# Mutating a minibinder against a carboxypeptidase regulatory-like domain

The target is a carboxypeptidase regulatory-like domain-containing protein from Cytophagales. The site lies mainly on its strands and neighbouring loops, where aromatic and aliphatic side chains mix with polar groups.

Target sequence, possibly one domain of the protein: MFKKVIYTLVALLGFTLCTQAQTAPQSIITGKITDENGTAIKAKIRLIDVAENKVIGEVNETTPSKEHHFEFKGNYQEGKYLMYVSAAGYMFYSTYIALDYSEKTPKILNIRLKKLK

Starting binder, a helical design of 80 residues: SREELWEELFEVVQEFIEATGPDPELLIYYNKARDASEKEREKKFSELLKKLREYTDKSDNPRLKQYLKEIEELWERVQQ

A model of the two together, with the target as the first chain:
Amino acid sequence: MFKKVIYTLVALLGFTLCTQAQTAPQSIITGKITDENGTAIKAKIRLIDVAENKVIGEVNETTPSKEHHFEFKGNYQEGKYLMYVSAAGYMFYSTYIALDYSEKTPKILNIRLKKLK
Amino acid sequence: SREELWEELFEVVQEFIEATGPDPELLIYYNKARDASEKEREKKFSELLKKLREYTDKSDNPRLKQYLKEIEELWERVQQ
């Protein structure tokens, strides 16, 4: 019994360390997308390569998550991109962002969309 | 005021661009104009407007023609 408990604890520790040691793509942008009242809305987020005039990434904020947080995880090259945020019935939000993986924390963007007339 | 006219102008341009799908090239020109300094804003907007006109000429969407008309009217007012 004592040896089995030790193996179980070591296995759990090993699993936890292995999970933490994985070099998965990091969250590079996080935040909320809301209406003007702060109510979460379902939106589409697209990343555009300015130099090639191409959409290179898309995240839909459709997943039921706490408070409708979006998370954009990247394998994209460092550089300057255009982020485009749209939702049905809302004016879009668009901004330039710089991807720089030497930063250890993701950019936090809380975006309020104005309703279309 | 002049700044209120600029805001109104950019709002109608957003409606145009949304109706295009949006087109990625129009978004790029939009952001260049939106982020421009007050000194360069008119120049950058004229480049954007040229692209909006070109897009409208290729499109069968009558809404784009209506948006473009509103944009042209606001553009004249902004220039005084």
């Amino acid at each position: 019994m004592f040896k089995k408990v030790i193996y179980t604890l070591v296995a759990l520790l090993g699993f936890t360390l292995c999970t933490q040691a994985q070099t998965a793509p990091q969250s590079i942008i996080t935040g909320k997308i809301t209406d003007e009242n702060g109510t979460a809305i379902k939106a589409k987020i697209r990343l555009i390569d300015v130099a090639e005039n191409k959409v290179i990434g898309e995240v839909n904020e459709t997943t039921p998550s706490k408070e409708h947080h979006f998370e954009f995880k990247g394998n994209y090259q460092e550089g300057k991109y255009l982020m485009y945020v749209s939702a049905a019935g809302y004016m879009f939000y668009s901004t330039y962002i710089a991807l720089d993986y030497s930063e250890k924390t993701p950019k936090i963007l809380n975006i309020r969309l104005k309703k279309l007339k | 005021s002049r700044e209120e006219l600029w805001e109104e102008l950019f709002e109608v341009v957003q409606e145009f661009i949304e109706a295009t799908g949006p087109d990625p090239e129009l978004l790029i020109y939009y952001n260049k104009a939106r982020d421009a300094s007050e000194k360069e804003r008119e120049k950058k907007f004229s480049e954007l407007l040229k692209k909006l006109r070109e897009y409208t000429d290729k499109s069968d969407n009558p809404r784009l023609k209506q948006y473009l008309k509103e944009i042209e009217e606001l553009w004249e007012r902004v220039q005084q």

Every structure and binding effect here is inferred by computation rather than measured. Each mutant is made from, and compared with, the incumbent, meaning the best design so far.

## p.Gly21Ser and p.Tyr30Lys

Problem: With p.Gly21Ser and p.Tyr30Lys, how does the binder compare with the starting design?

Solution: It is predicted to bind far worse. Originally, the binder's loop residue Gly21 grazes target Arg46, and Tyr30 on helix 2 rests against target Phe92. The mutant cannot be placed reliably. A charge beside Phe92 or lost loop flexibility could be responsible.

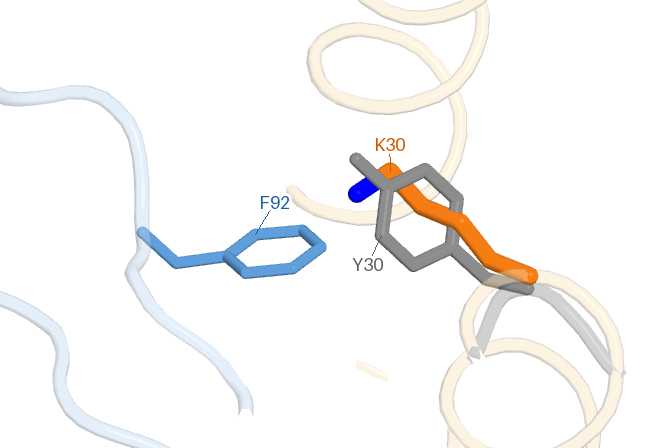
p.Tyr30Lys overlaid on the earlier pose near target Phe92, with the old side chain gray, the new orange and the target blue. Only one of the repeated predictions is pictured each time, with dashes for its possible hydrogen bonds; the discussion ignores those that don't recur across predictions.

## p.Lys32Ala

Problem: Is the p.Lys32Ala mutant a tighter or looser binder than the incumbent?

Solution: Neither; predicted affinity is about the same, and the incumbent stays. Binder Lys32 on helix 2 only brushes target Tyr96, and alanine makes no lasting contact. Although contacts change elsewhere, this side chain seems to contribute little.

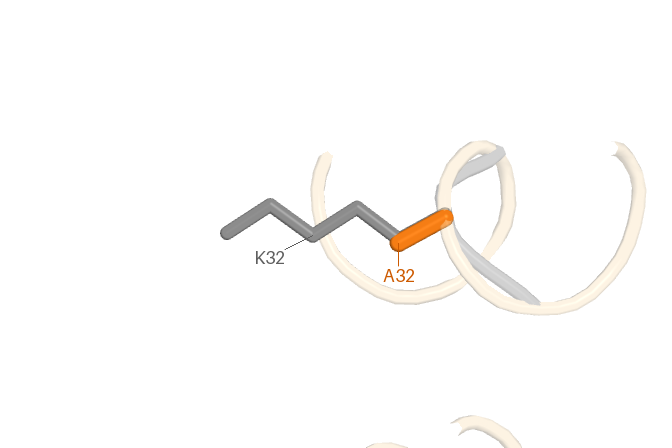
p.Lys32Ala with the old binder overlaid on the new pose and no target residue close enough to draw.

## p.Leu27Tyr

Problem: Does p.Leu27Tyr impair binding?

Solution: Yes, modelled binding is impaired, so leucine stays. Binder Leu27 on helix 2 nestles against target Tyr84 and Phe92, whereas the mutant has no dependable pose. A larger, rigid ring with a polar tip probably fits poorly beside these aromatics.

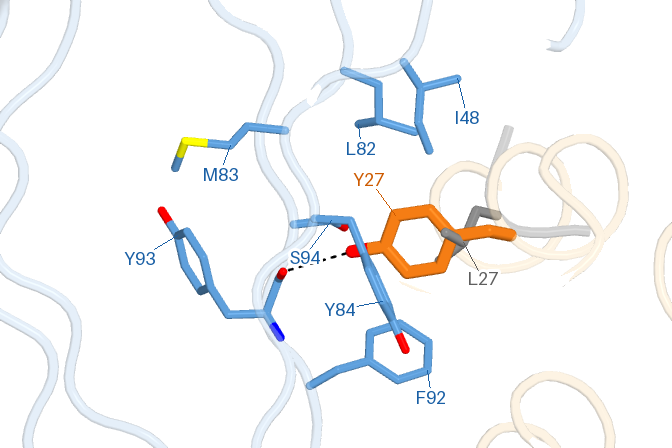
p.Leu27Tyr among target Leu82, Tyr84, Phe92 and Ser94.

## p.Glu18Lys

Problem: What does p.Glu18Lys do to the interaction?

Solution: It tightens the predicted interaction, and this mutant becomes the incumbent. Binder Glu18 on helix 1 hydrogen-bonds to target Tyr84. Lysine instead bonds to the backbone of target Tyr90 while still lying against Phe92. Its long hydrocarbon stem and terminal amine may suit an aromatic ring near a backbone carbonyl. Elsewhere, binder Gly21 and Arg34 gain hydrogen bonds to target Arg46 and Ser94, respectively.

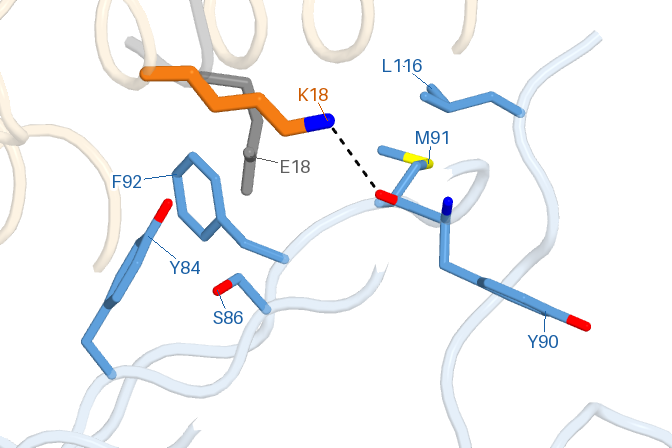
p.Glu18Lys beside target Tyr84, Tyr90, Met91 and Phe92.

## p.Asn31Val and p.Arg34Leu

Problem: In which direction do p.Asn31Val and p.Arg34Leu shift affinity?

Solution: Downward; affinity is expected to drop sharply. On binder helix 2, Asn31 hydrogen-bonds to target Ser94, and Arg34 to that residue's backbone. Val31 instead touches target Leu82 and Tyr96, while Leu34 has no stable partner. The nonpolar packing apparently fails to compensate for the lost bonds.

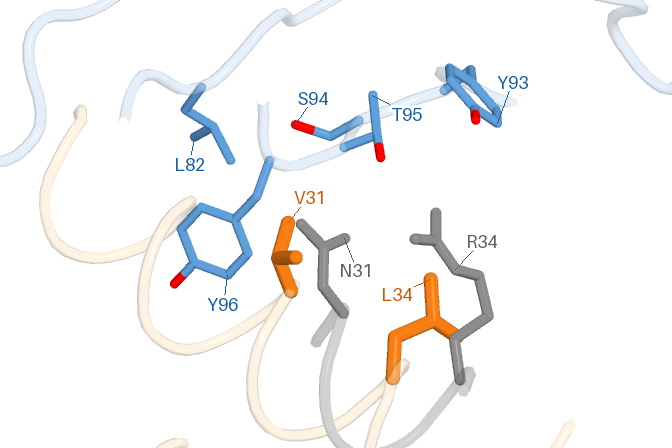
p.Asn31Val and p.Arg34Leu facing target Leu82, Ser94 and Tyr96.

## p.Glu7Leu and p.Leu27Tyr

Problem: Does binding survive p.Glu7Leu and p.Leu27Tyr intact?

Solution: No, it is predicted to weaken greatly. In the incumbent, Glu7 on helix 1 forms a salt bridge with target Lys114, and Leu27 meets target Leu82, Tyr84 and Phe92. No convincing pose emerges for the mutant. Tyr27 is already unfavorable alone in the starting binder, and removing the charge pair may add to the cost.

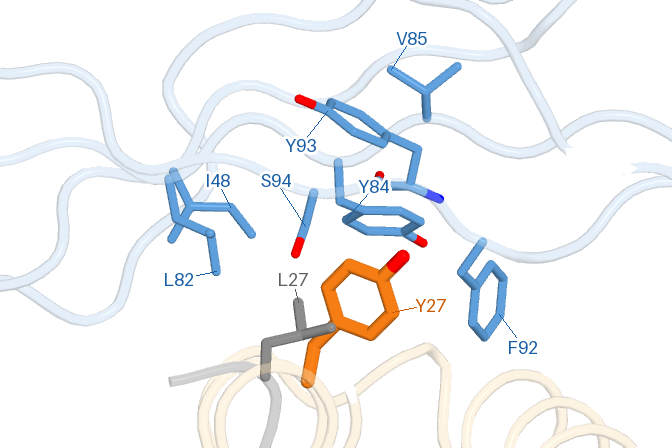
p.Leu27Tyr with target Ile48, Leu82, Tyr84 and Phe92.

## p.Leu27Asp and p.Tyr30Thr

Problem: Following p.Leu27Asp and p.Tyr30Thr, how does the binder compare with the incumbent?

Solution: Its computed binding is far worse. Binder Leu27 and Tyr30 both lean on target Phe92, and without them the placement becomes uncertain. Aspartate would bring a charge into a hydrophobic patch and threonine would cover less of it, so either could contribute.

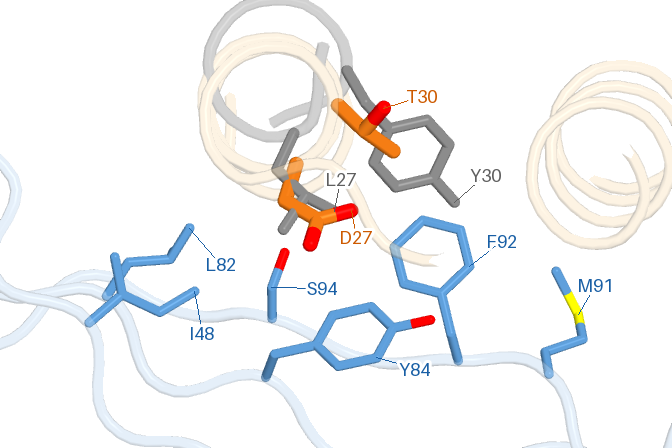
p.Leu27Asp and p.Tyr30Thr near target Leu82, Tyr84 and Phe92.

## p.Pro22Ser

Problem: Does p.Pro22Ser make a tighter or looser binder?

Solution: Much looser, by prediction. Pro22 in the binder's loop sits against target Tyr84. Serine keeps that contact and adds hydrogen bonds to target Tyr84 and Arg46, although binder Arg34 loses its bond to target Ser94. These contacts do not explain so large a drop; proline's rigidity may help position the flanking helices.

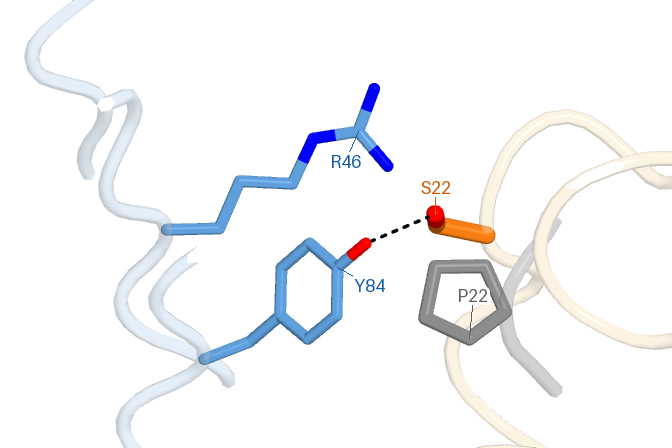
p.Pro22Ser beside target Arg46 and Tyr84.

## p.Gln14Tyr and p.Ile28Tyr

Problem: Do p.Gln14Tyr and p.Ile28Tyr impair binding?

Solution: Yes, predicted binding is severely impaired. Binder Gln14 on helix 1 lies against target Met91 and Phe92 and hydrogen-bonds to the latter's backbone, while Ile28 on helix 2 touches target Val50. The mutant lacks a trustworthy pose. Losing glutamine's amide, or crowding by either ring, might explain this.

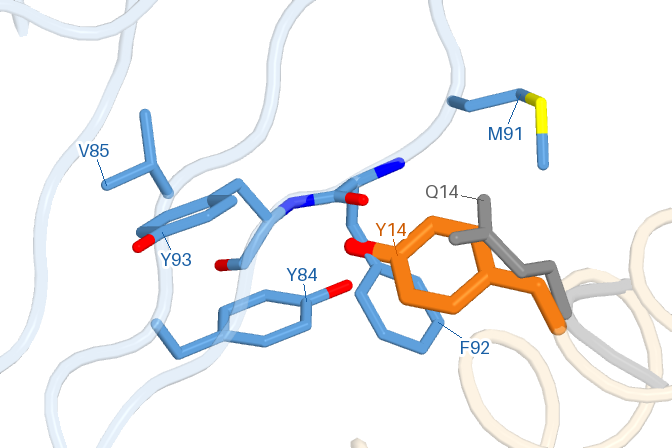
p.Gln14Tyr overlaid on the earlier pose near target Tyr84, Met91 and Phe92.

## p.Glu11Leu and p.Lys18Met

Problem: What do p.Glu11Leu and p.Lys18Met do to the interaction?

Solution: They greatly loosen the modelled interaction. On binder helix 1, Leu11 retains glutamate's contact with target Met91. Met18 still meets target Phe92 but cannot donate lysine's hydrogen bond to the Tyr90 backbone. The missing amine is a plausible cause, though the mutations are not tested separately.

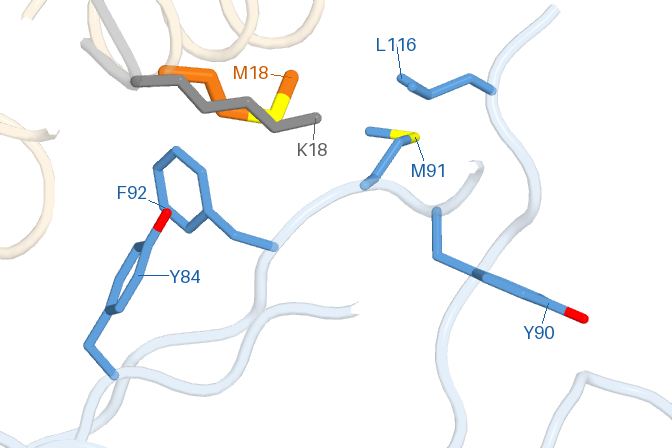
p.Lys18Met near target Tyr90, Met91 and Phe92.

## p.Glu11His and p.Arg34Glu

Problem: Which way do p.Glu11His and p.Arg34Glu move affinity?

Solution: Downward; predicted affinity drops. Binder Glu11 rests on target Met91, whereas histidine only skims Met91 and Lys117. Binder Glu34 loses arginine's hydrogen bond to the target Ser94 backbone. These losses seem to outweigh a new salt bridge between binder Glu7 and target Lys117.

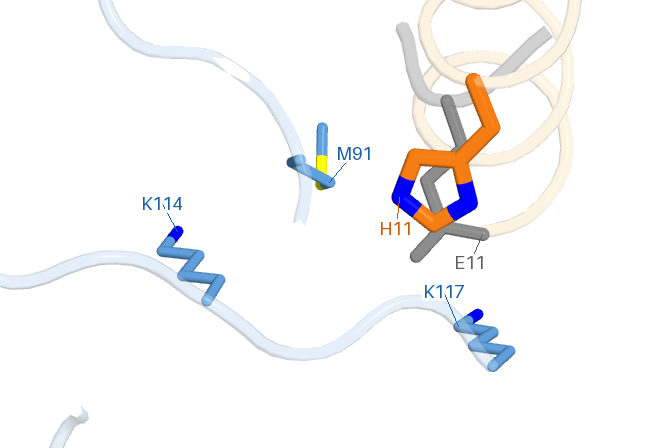
p.Glu11His with target Met91, Lys114 and Lys117.

## p.Glu11Gln and p.Leu27Met

Problem: Does binding stay intact after p.Glu11Gln and p.Leu27Met?

Solution: No, computed binding weakens sharply. Binder position 11 trades target Met91 for Leu116, while Met27 keeps leucine's contacts with target Leu82, Tyr84 and Phe92. The contacts offer no clear explanation, though flexible methionine may fit less snugly than a branched side chain. The incumbent still carries only p.Glu18Lys.

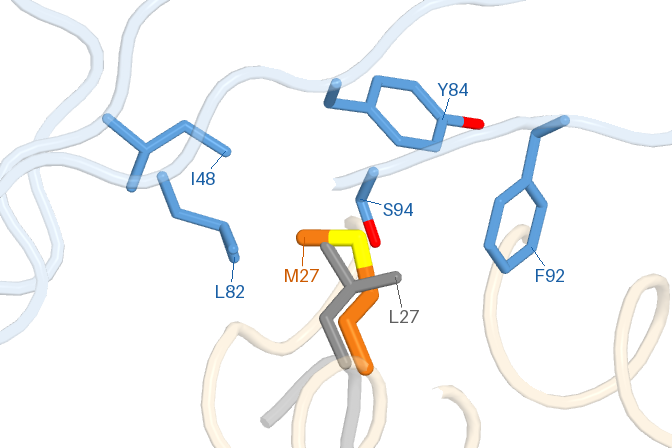
p.Leu27Met among target Leu82, Tyr84 and Phe92.

## p.Asn31His and p.Glu70Lys

Problem: How does the mutant with p.Asn31His and p.Glu70Lys compare with the incumbent?

Solution: It is predicted to bind better, and both mutations carry forward. Binder His31 preserves asparagine's hydrogen bond to target Ser94 and adds packing against Leu82 and Tyr96, where valine offers packing alone. Binder Arg34 loses its own bond to Ser94, which thus appears dispensable here. Position 70 on binder helix 4 has no persistent target contact before or after, so histidine is the likelier contributor, although a charge effect remains possible.

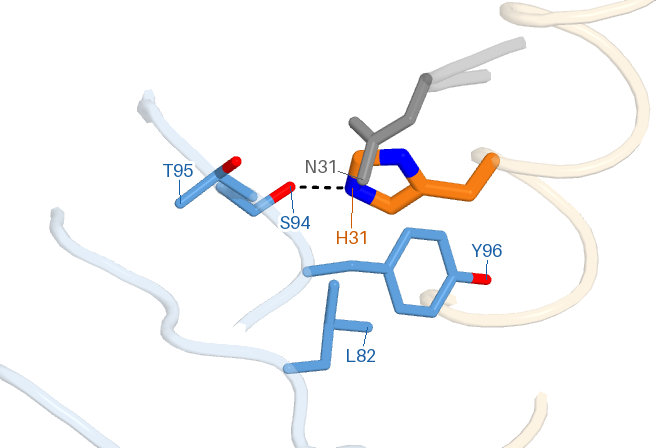
p.Asn31His facing target Leu82, Ser94, Thr95 and Tyr96.

## p.Leu27Ile and p.Tyr30Ile

Problem: Do p.Leu27Ile and p.Tyr30Ile give a tighter or looser binder?

Solution: Tighter, by prediction, and both join the incumbent. Binder Leu27 contacts target Leu82, Tyr84, Phe92 and Ser94, whereas Ile27 meets Ile48 and Tyr84. Binder Ile30 keeps tyrosine's contact with target Phe92. The pose shifts: binder Phe10 reaches target Met91 and Gln14 bonds to the target Tyr90 backbone, while binder Ile17 leaves Phe92. Compact hydrophobic side chains may allow better seating, but neither mutation can be credited alone.

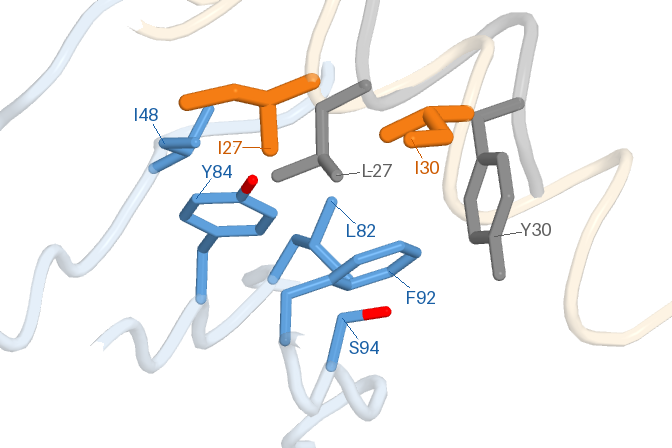
p.Leu27Ile and p.Tyr30Ile near target Ile48, Tyr84 and Phe92.

## p.Glu11Phe and p.Glu25Leu

Problem: Is binding impaired by p.Glu11Phe and p.Glu25Leu?

Solution: No; predicted binding is about unchanged, and the incumbent stays. Binder Phe11 touches target Leu116 as glutamate does, and position 25 on helix 2 only grazes target Asn53 with either side chain. Extra hydrophobicity at these edges seems to bring no net benefit.

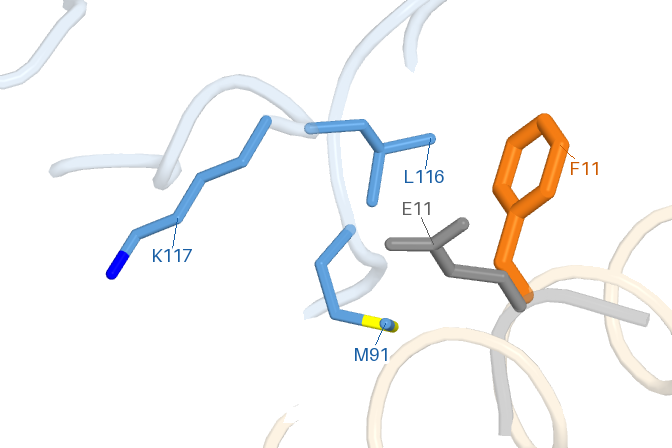
p.Glu11Phe beside target Met91, Leu116 and Lys117.

## p.Pro24Phe and p.Glu25Leu

Problem: What happens to the interaction with p.Pro24Phe and p.Glu25Leu?

Solution: It is expected to loosen greatly. Pro24 on binder helix 2 fits against target Ile48, Asn53, Lys54 and Val55. Phenylalanine retains only Ile48 and Val55, binder Leu25 makes no lasting contact, and helix 1 contacts rearrange. Since p.Glu25Leu is tolerated in the previous mutant, losing proline's compact shape is the likelier cause.

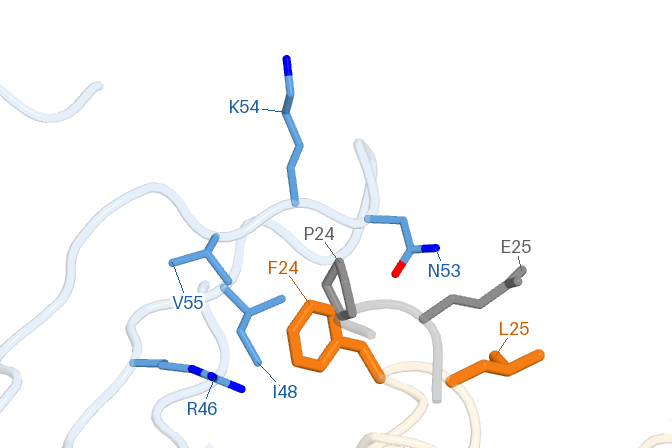
p.Pro24Phe and p.Glu25Leu near target Ile48, Asn53, Lys54 and Val55.

## What this target wants

The best design carries p.Glu18Lys, p.Leu27Ile, p.Tyr30Ile, p.Asn31His and p.Glu70Lys. It has a confidently modelled interface and is predicted to bind far better than the start.

Final sequence: SREELWEELFEVVQEFIKATGPDPELIIYIHKARDASEKEREKKFSELLKKLREYTDKSDNPRLKQYLKKIEELWERVQQ

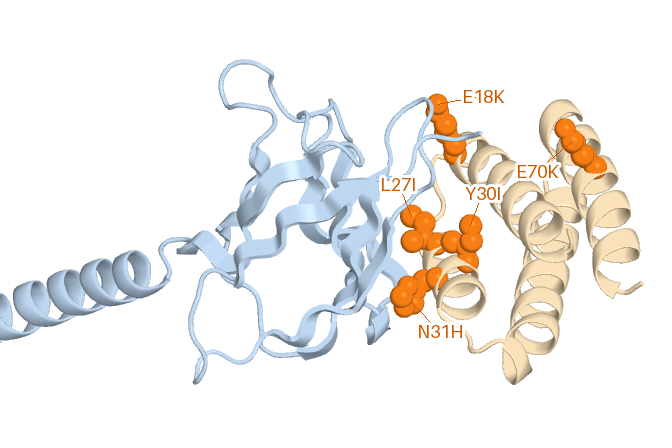
The final complex, with the target pale blue, the binder pale orange and the mutated side chains as orange spheres.

The predictions favor compact hydrophobic side chains on binder helix 2: Pro24 against target Ile48 and Asn53 to Val55, and isoleucines at 27, 28 and 30 covering target Ile48, Leu82, Tyr84 and Phe92. At binder position 31 they favor a residue such as histidine that both packs and hydrogen-bonds to target Ser94.

On binder helix 1 they favor hydrogen-bond donors. Gln14 engages the backbone of target Tyr90 and Phe92. Lys18 improves predicted binding when introduced, although it is not among the final pose's main contacts.

The predictions argue against replacing binder Pro22 with serine or putting tyrosine at 27. Paired mutations also suggest avoiding aspartate or methionine at 27, lysine or threonine at 30, large rings at 14, 24 and 28, and removing the hydrogen-bond donors at 18, 31 or 34. Added contacts alone do not guarantee better predicted binding.